Improving a minibinder against a RimI-like acetylase

The target is the ribosomal protein S18 acetylase RimI-like enzyme from Hyphomicrobiales; the sequence used may be one domain of it.

Target sequence: MTGIVAIRRLTGDDVDAVADVYRQSFGQRLPWLSGVNARDEDRLFFRETVFPQCALWGAIDNGRVIGFAAVRGIWLDHLYVLPEFQSRGVGSMLLRHCQAQSGELQLWTFQQNCGASRFYEAHGFDLIRTTENPESNDKEPDALYHWKRAPGLDSAPPIEDVVGV

Starting binder, a 63-residue minibinder: MDIDKMTISEMYRAFYEAAKESGNQQARQDVRNAFNQYREAGGRDSEEYRQWFKSIYRFYLKR

A model of the two together, with the target as the first chain:
Amino acid sequence: MTGIVAIRRLTGDDVDAVADVYRQSFGQRLPWLSGVNARDEDRLFFRETVFPQCALWGAIDNGRVIGFAAVRGIWLDHLYVLPEFQSRGVGSMLLRHCQAQSGELQLWTFQQNCGASRFYEAHGFDLIRTTENPESNDKEPDALYHWKRAPGLDSAPPIEDVVGV
Amino acid sequence: MDIDKMTISEMYRAFYEAAKESGNQQARQDVRNAFNQYREAGGRDSEEYRQWFKSIYRFYLKR
Repeated sequence: MTGIVAIRRLTGDDVDAVADVYRQSFGQRLPWLSGVNARDEDRLFFRETVFPQCALWGAIDNGRVIGFAAVRGIWLDHLYVLPEFQSRGVGSMLLRHCQAQSGELQLWTFQQNCGASRFYEAHGFDLIRTTENPESNDKEPDALYHWKRAPGLDSAPPIEDVVGV
Repeated sequence: MDIDKMTISEMYRAFYEAAKESGNQQARQDVRNAFNQYREAGGRDSEEYRQWFKSIYRFYLKR
């Protein structure tokens, strides 16, 4: 384990690394049709679809991308941290950075994903809607979470101005 | 499967079932998210949403 994680905006030079990290988030089964270049396909998807449409923020540990967030307008499309780095505040660092940059964020998650729900609620997201999907054969409800930066109104008790500079 | 001739709703139903059968939680979530956003935008067939579903197919489901 290295000790320092930094958050930075990712560029086109980072796209391949992000795609490789993203694939590690789930089991990968190689196609039986030949030496299909799954890595090349992953990298193409991120280069042609995700990177042009999203602001990408990376969590960097010792020069390596260990997590990332993808924001498309107000949509938080992805928030991922490698399993060995989870539960160490990295996801929170990524999300707070996105909140500082965007001012408003929205996402869908399955309602039964209690871990995600607790995580977003702890970061000030509100559950604004749940829906069943009539086009689906299952009855797994969706939850729409929304966050918007407060307009700056101060709700703290009035404090007399102490002589400033 | 000829996805170029499918409606977005047809693509969603086919892709969601395929993602569910594969056990790939991320694929299932990405297909569902795309469809939910499509509905929020009015549920009209558009090239932007068609390309989004096609990219999910290529990334997760195409063999």

Every structure and every binding outcome described here comes out of a structure prediction model, and none of it has been measured in a lab.

1. Trial 1 is the substitution D30N, in the binder's helix 2. The D30N variant is scored against the starting design, and its predicted binding is judged worse. In the starting design, D30 hydrogen-bonds to the target's Y22. The model doesn't settle on a confident placement for the variant, so there are no new contacts to read. Asparagine is about the same size as aspartate and still polar, but it has no charge. Whether the missing charge is what hurts can't be told from the contacts. The starting design remains the working design.

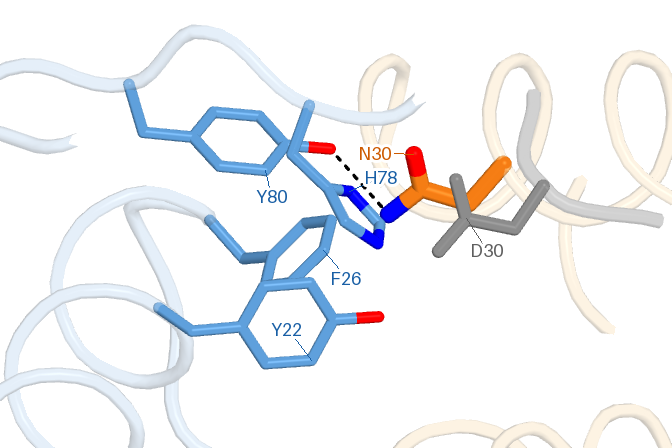
Close-up of D30N, with the old side chain in gray, the new one in orange and the target's Y22, F26, H78 and Y80 in blue. Dashes in these pictures mark polar contacts in a single prediction; the description keeps to bonds found in a majority of the models.

2. Trial 2 is F35R, also in helix 2. Model output for F35R: impaired predicted binding to the target. F35 packs against the target's N133 and E135, which sit in a loop. Arginine could in principle pair with the negative charge of E135, but the model gives no confident pose in which to check that. A likely reading is that a long, charged chain is a poor replacement for the flat, greasy ring. F35 stays in the working design.

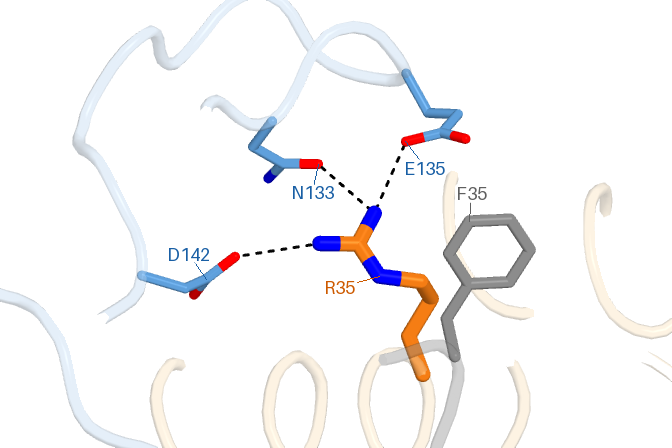
Close-up of F35R with the target's N133, E135 and D142.

3. Trial 3 combines D30E in helix 2 with S55F in helix 3. Predicted binding to the target after D30E and S55F: improved, tentatively, and by a large margin. E30 keeps the hydrogen bond to the target's Y22 and adds one to Y80. At position 55, a small serine that touched F45 and T49 becomes a phenylalanine packed on Y22, D42 and F45. Nearby, the binder's W52 shifts from R72 to F45, while F59 picks up L33 but loses its contact with F45 and its backbone hydrogen bond to R23. The added hydrophobic surface at 55 probably helps, but this trial can't divide the credit between the two substitutions. Both are carried forward into the working design.

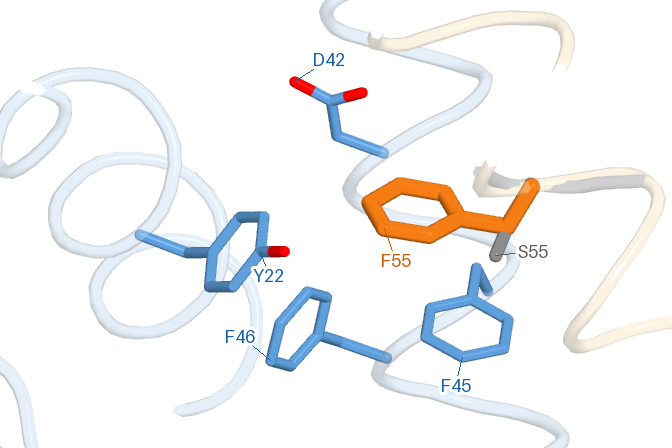
Close-up of S55F with the target's Y22, D42, F45 and F46, the old binder laid onto the new pose.

4. Trial 4 returns to position 35 with F35L. The F35L variant is scored against the working design, and its predicted binding is judged worse. Leucine is still hydrophobic, but it holds no lasting contact with the target, whereas F35 packs on N133 and E135. The binder's R32 also loses its packing on N133. There are gains elsewhere: Q29 reaches T109, N36 packs on D142 and Q37 hydrogen-bonds to D77. They don't make up the difference. Taken with F35R, this suggests that position 35 needs the breadth of an aromatic ring, and not just any greasy side chain. The working design is unchanged.

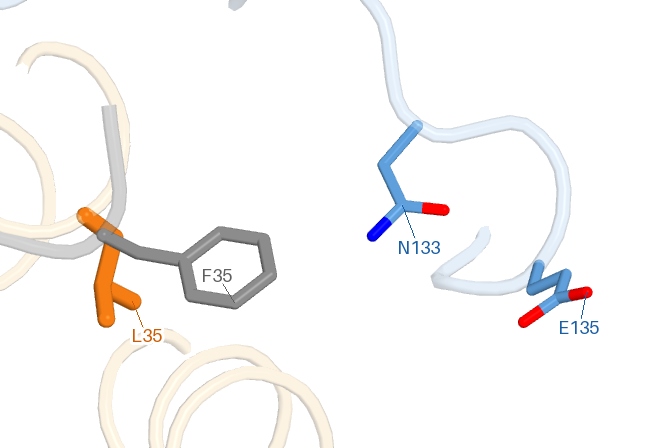
Close-up of F35L with the target's N133 and E135.

5. Trial 5 makes two substitutions in helix 3, W52F and F59H. Model output for W52F with F59H: severely impaired predicted binding to the target. In the working design, W52 packs on the target's F45, and F59 packs on Y22, R23, L33 and D42. Neither replacement gets a confident pose. W52F trades a large aromatic for a smaller one, and F59H puts a more polar ring where a greasy one sat. Either change could plausibly weaken the packing, and the pair can't be separated here. Both original residues stay.

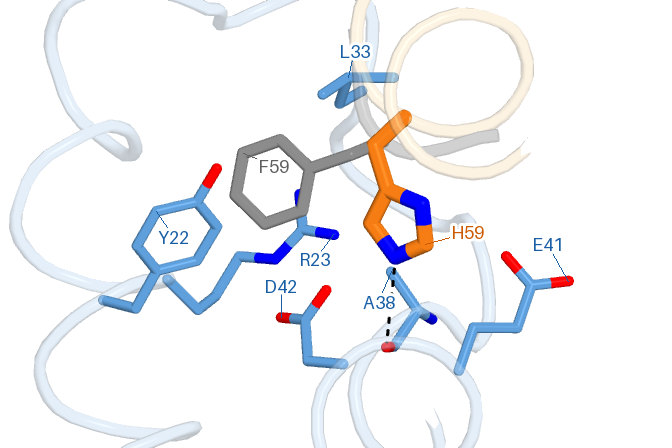
Close-up of F59H with the target's Y22, R23, L33, A38, E41 and D42.

6. Trial 6 pairs G23Q, in the loop between helices 1 and 2, with Q29Y in helix 2. Predicted binding to the target after G23Q and Q29Y: reduced, tentatively, and by a lot. G23 makes no lasting contact with the target. Q29 packs on F110 and hydrogen-bonds to N113. The variant has no confident pose, so the contacts don't show what goes wrong. Glycine in a loop often allows backbone shapes that other residues resist, and tyrosine is much bulkier than glutamine, so either substitution could be responsible. Neither is kept.

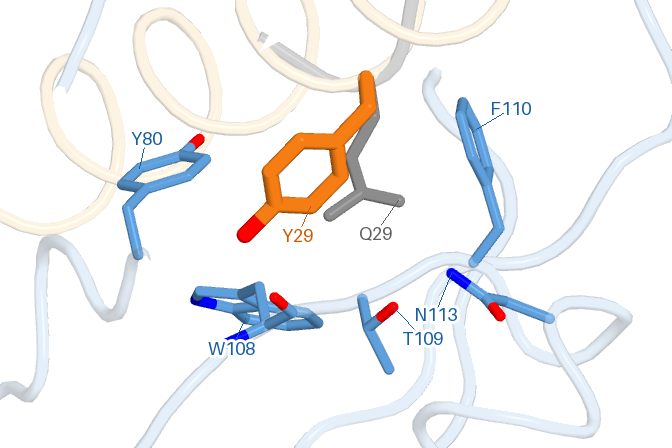
Close-up of Q29Y with the target's Y80, W108, T109, F110 and N113, the variant laid onto the earlier design's pose.

7. Trial 7 is F55M in helix 3. The F55M variant is scored against the working design, and its predicted binding is judged far worse. F55 packs on the target's Y22, D42 and F45. Methionine is hydrophobic and fairly long, yet the model finds no confident pose for it. The inference is that this spot, which includes two aromatic target residues, favors a flat ring over a flexible chain. F55 stays in the working design.

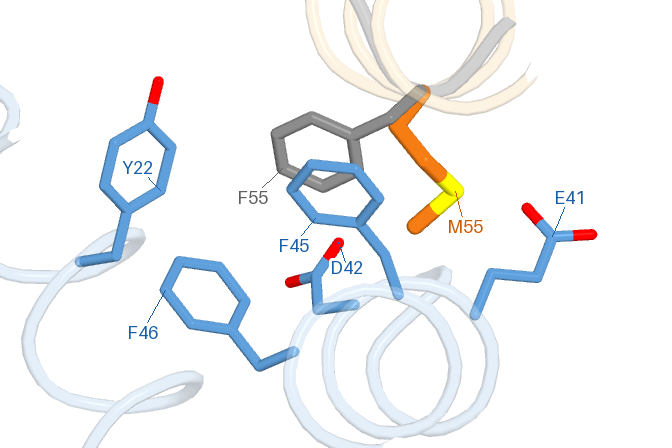
Close-up of F55M with the target's Y22, E41, D42, F45 and F46, the variant laid onto the earlier design's pose.

8. Trial 8 is F55Y, at the same position. Model output for F55Y: impaired predicted binding to the target, though the drop is smaller than with F55M. Tyrosine keeps the packing on Y22, D42 and F45 and adds a hydrogen bond to D42, and the binder's Q37 gains one to D77. On contacts alone this looks like an improvement, so the contacts don't explain the result. One possibility is that the added hydroxyl is a polar group in a place better suited to a plain ring. The working design keeps F55.

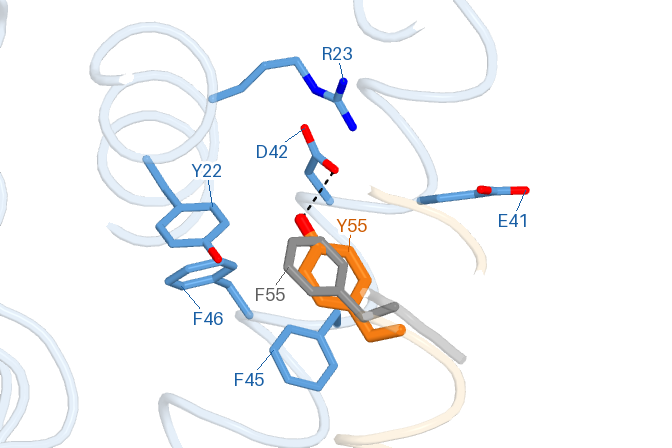
Close-up of F55Y with the target's Y22, R23, E41, D42, F45 and F46.

9. Trial 9 combines S22Q, near the end of helix 1, with F59I in helix 3. Predicted binding to the target after S22Q and F59I: reduced, tentatively, and by a large step. S22 has no lasting contact with the target, while F59 packs on Y22, R23, L33 and D42. The variant has no confident pose. Losing the ring at 59 is the more obvious suspect, since isoleucine covers less surface, but S22Q came along with it and can't be cleared. The working design stands.

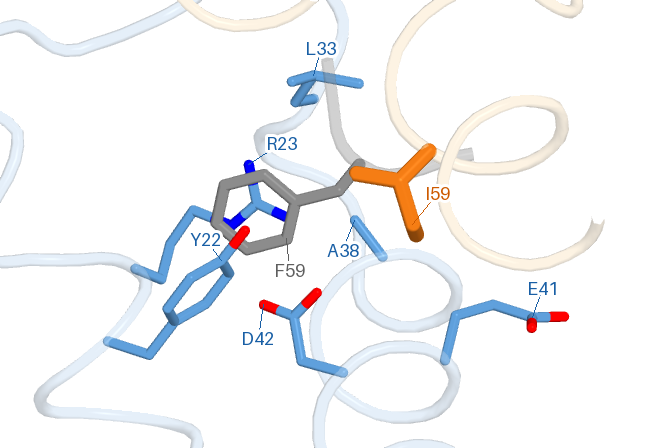
Close-up of F59I with the target's Y22, R23, L33, A38, E41 and D42.

10. Trial 10 makes two substitutions, R39S in helix 2 and R58N in helix 3. The R39S and R58N variant is scored against the working design, and its predicted binding is judged far worse. R39 only grazes the target's N133 and P134, and S39 loses even that. R58 packs on E41 and forms a salt bridge with it; N58 hardly reaches E41. Asparagine is shorter and uncharged, so it can't replace the salt bridge, which probably matters. The share due to R39S remains unknown. Both arginines stay.

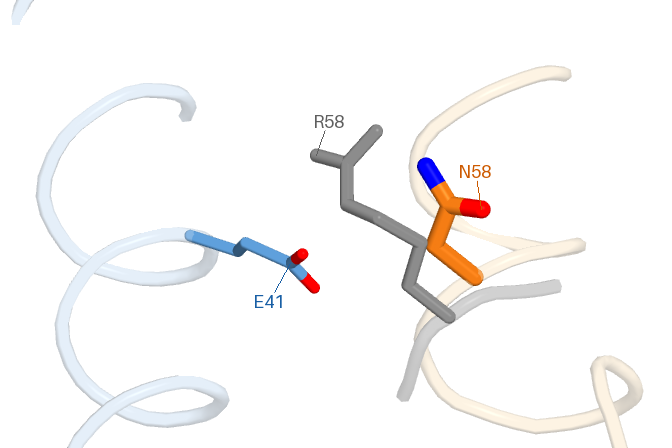
Close-up of R58N with the target's E41.

11. Trial 11 is E48F, near the start of helix 3. Model output for E48F: greatly improved predicted binding to the target. E48 packs only on the target's Q53. F48 packs on T49, Q53 and R72. Other binder residues gain too: E30 now packs on Y22, Q37 hydrogen-bonds to D77 and F55 reaches E41. The likely reason is that a large ring covers more of the target here than glutamate does. This substitution was tried alone, so the predicted gain belongs to it. F48 joins E30 and F55 in the working design.

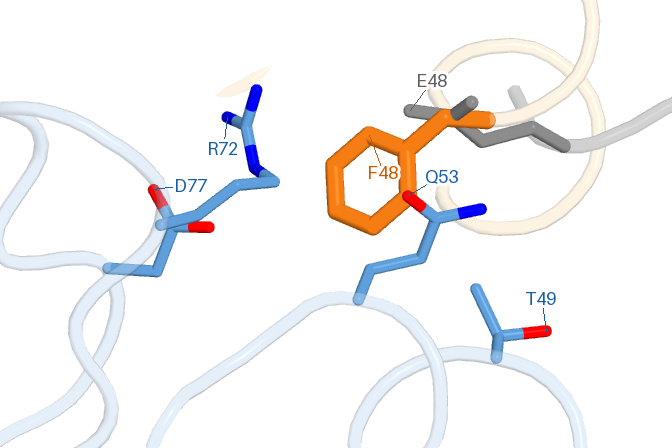
Close-up of E48F with the target's T49, Q53, R72 and D77.

12. Trial 12 is Y16E in helix 1. Predicted binding to the target after Y16E: unchanged, tentatively. Y16 packs on the target's S136 and D138 and hydrogen-bonds to D138. E16 holds no lasting contact, as might be expected of an acid placed near another acid, and R32 stops packing on N133. Since the prediction hardly moves, the contacts made by Y16 seem to contribute little. A tie doesn't replace the working design, so Y16 stays.

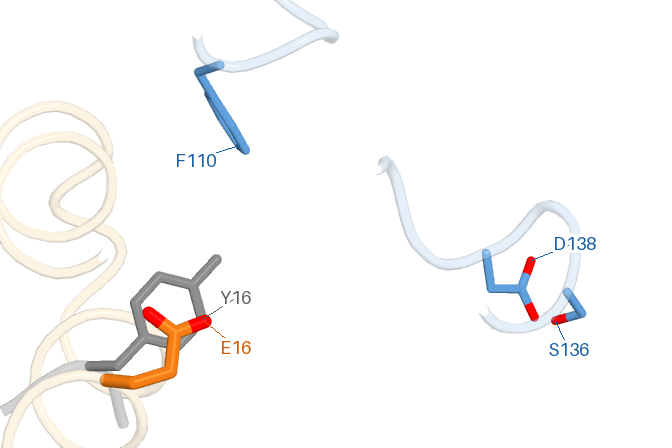
Close-up of Y16E with the target's F110, S136 and D138.

13. Trial 13 combines Q25Y, at the start of helix 2, with R63Q at the binder's last residue. The Q25Y and R63Q variant is scored against the working design, and its predicted binding is judged about equivalent. Neither original residue has a lasting contact with the target. Y25 now packs on F110, one ring against another, and Q63 just brushes W32. The extra contact brings no predicted benefit, which suggests that this edge of the interface matters little. The working design is unchanged.

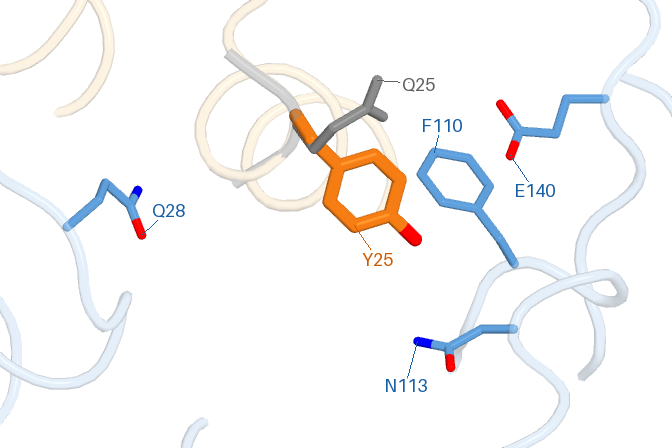
Close-up of Q25Y with the target's Q28, F110, N113 and E140.

14. Trial 14 puts Q25Y together with F59I. Model output for Q25Y with F59I: severely impaired predicted binding to the target. Y25 packs on F110 as before. F59 packs on Y22, R23, L33, A38, E41 and D42, but I59 keeps only L33, and F55 loses E41. Q29 gains hydrogen bonds to T109, to N113 and to the backbone of F110, without rescuing the design. Q25Y was nearly neutral alongside R63Q, so F59I is the likelier cause, probably because isoleucine is too small to cover what the ring covers. F59 stays.

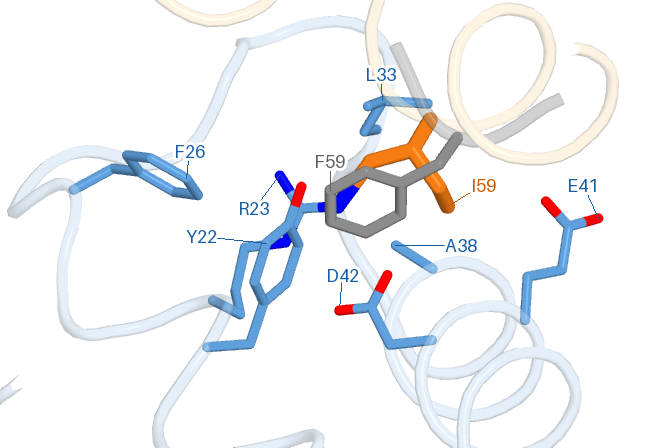
Close-up of F59I with the target's Y22, R23, F26, L33, A38, E41 and D42.

15. Trial 15 combines Y12H in helix 1 with F55I in helix 3. Predicted binding to the target after Y12H and F55I: reduced, tentatively, and by a lot. Y12 packs on N133 and E135, while H12 only grazes E135. I55 still packs on E41, D42 and F45 but loses Y22. F59 also loses Y22, and Y60 loses its hydrogen bond to that same residue. The smaller, ringless side chain at 55 fits the pattern of the earlier substitutions there, but Y12H may share the blame. Neither is carried forward.

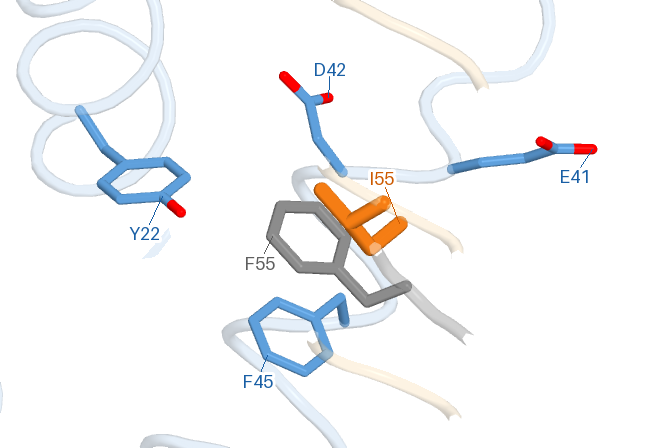
Close-up of F55I with the target's Y22, E41, D42 and F45.

16. Trial 16 is Q25H in helix 2. The Q25H variant is scored against the working design, and its predicted binding is judged about equivalent. Neither glutamine nor histidine makes a lasting contact with the target at this position, so a flat result is no surprise. The working design keeps Q25.

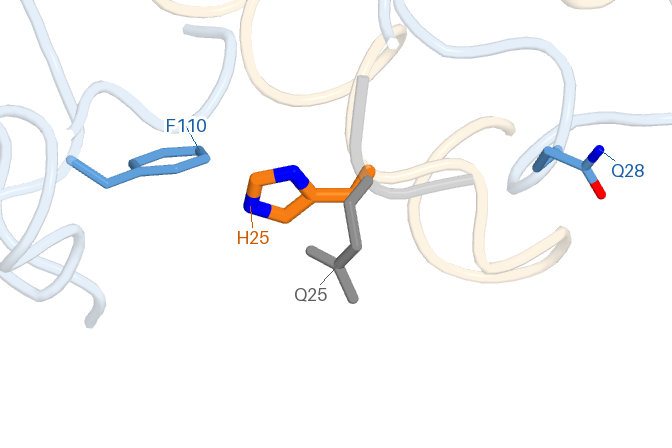
Close-up of Q25H with the target's Q28 and F110.

17. Trial 17 is E30A in helix 2. Model output for E30A: essentially unaltered predicted binding to the target. E30 packs on Y22 and hydrogen-bonds to both Y22 and Y80, and A30 does none of this. Q26 also loses its hydrogen bond to Y80, F55 loses E41 and F59 loses L33, while Q29 gains a hydrogen bond to T109. The contacts would suggest a loss, and they don't explain the tie. The result does hint that E30 is not essential in this design, and that S55F did more than D30E when the two arrived together. E30 stays.

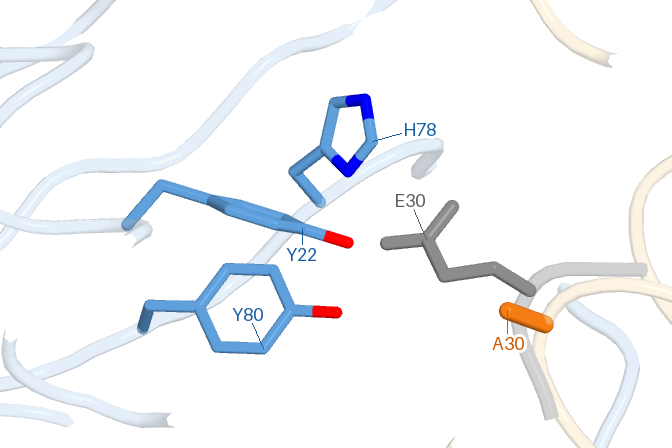
Close-up of E30A with the target's Y22, H78 and Y80.

18. Trial 18 combines F48Q and F55I, both in helix 3. Predicted binding to the target after F48Q and F55I: reduced, tentatively, and by a large step. F48 packs on T49, Q53 and R72; Q48 has only a hydrogen bond to Q53. I55 again loses Y22 while holding E41, D42 and F45. Around them, Q37 loses W75, Y49 loses its hydrogen bond to R72 and W52 loses D77. Two aromatic rings disappear at once, which probably costs hydrophobic packing, though the split between them is unknown. The working design keeps both phenylalanines.

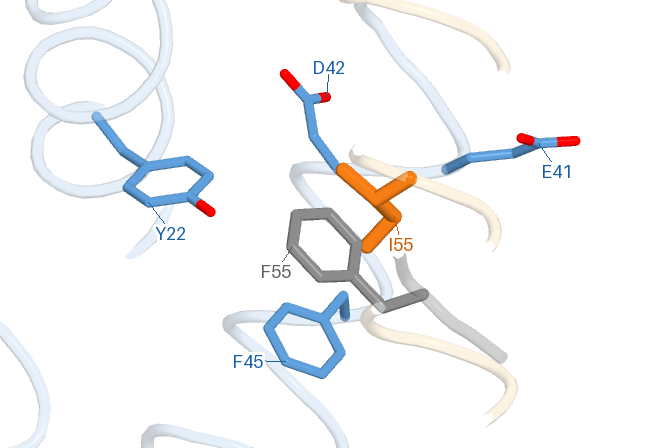
Close-up of F55I with the target's Y22, E41, D42 and F45.

19. Trial 19 combines N24S, in the loop before helix 2, with Y60V near the end of helix 3. The N24S and Y60V variant is scored against the working design, and its predicted binding is judged far worse. N24 packs on W32, and S24 packs on L30 instead. Y60 packs on Y22 and F26 and hydrogen-bonds to Y22. V60 keeps only F26, plus a hydrogen bond from its backbone to W32. Valine has neither the ring nor the hydroxyl of tyrosine, so Y60V is a reasonable suspect, but N24S isn't ruled out. The working design is unchanged.

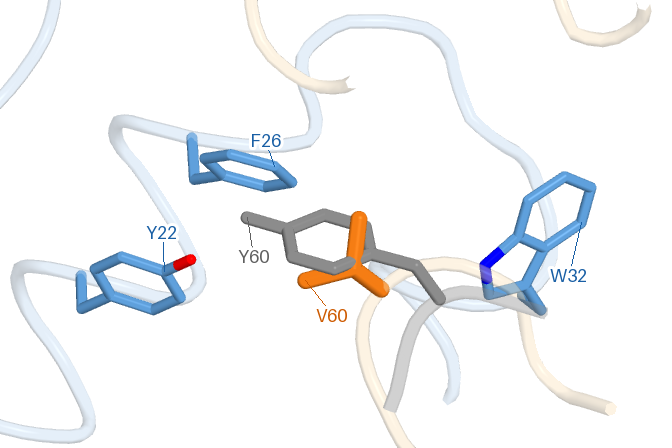
Close-up of Y60V with the target's Y22, F26 and W32.

The best design overall is therefore the one reached in trial 11. It carries D30E, E48F and S55F, and it is predicted to bind far better than the starting design.

Final binder sequence: MDIDKMTISEMYRAFYEAAKESGNQQARQEVRNAFNQYREAGGRDSEFYRQWFKFIYRFYLKR

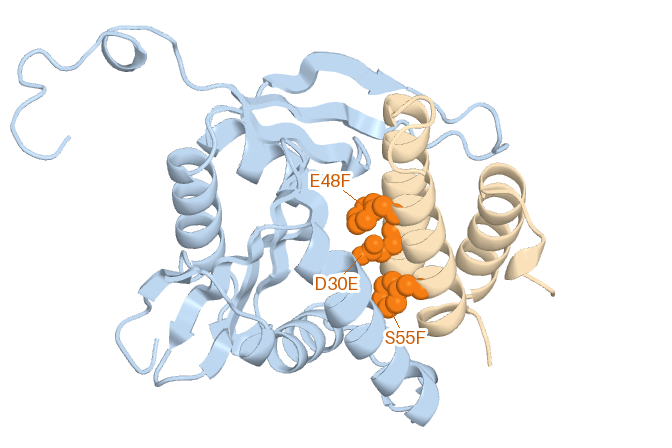
The whole final complex, with the target in pale blue, the binder in pale orange and the side chains that differ from the start shown as orange spheres.

What this target wants from a binder, as far as the predictions go, is a row of aromatic side chains along helix 3. Position 55 is the clearest case. Phenylalanine is favored against the target's Y22, E41, D42 and F45; tyrosine is predicted to be worse and methionine far worse, and isoleucine appears only in pairs that do badly. Position 59 also favors phenylalanine, since every variant without it falls far behind, although each carried a second substitution. Position 48 favors phenylalanine over glutamate, over T49, Q53 and R72. W52 and Y60 look worth keeping, on weaker evidence.

In helix 2, position 35 favors phenylalanine beside N133 and E135, with both arginine and leucine predicted to be worse. Charge seems to matter at R58, opposite the target's E41, though R39S clouds that test. The binder's R13, R28 and R32 face acidic target residues, and its E40 faces R129. Those pairings make chemical sense, but none of them was tested.

Other positions look more forgiving. Q25 and Y16 accept the changes tried with little predicted effect. Position 30 is harder to read: asparagine is predicted to be worse than aspartate in the starting design, yet alanine matches glutamate in the later one.

The predictions favor avoiding small, flexible or more polar replacements for the helix 3 aromatics, and they advise caution with G23Q and Q29Y, which fail together for reasons the contacts don't show. They also warn against counting contacts: F55Y gains a hydrogen bond and is still predicted to be worse, while E30A loses several contacts and holds level.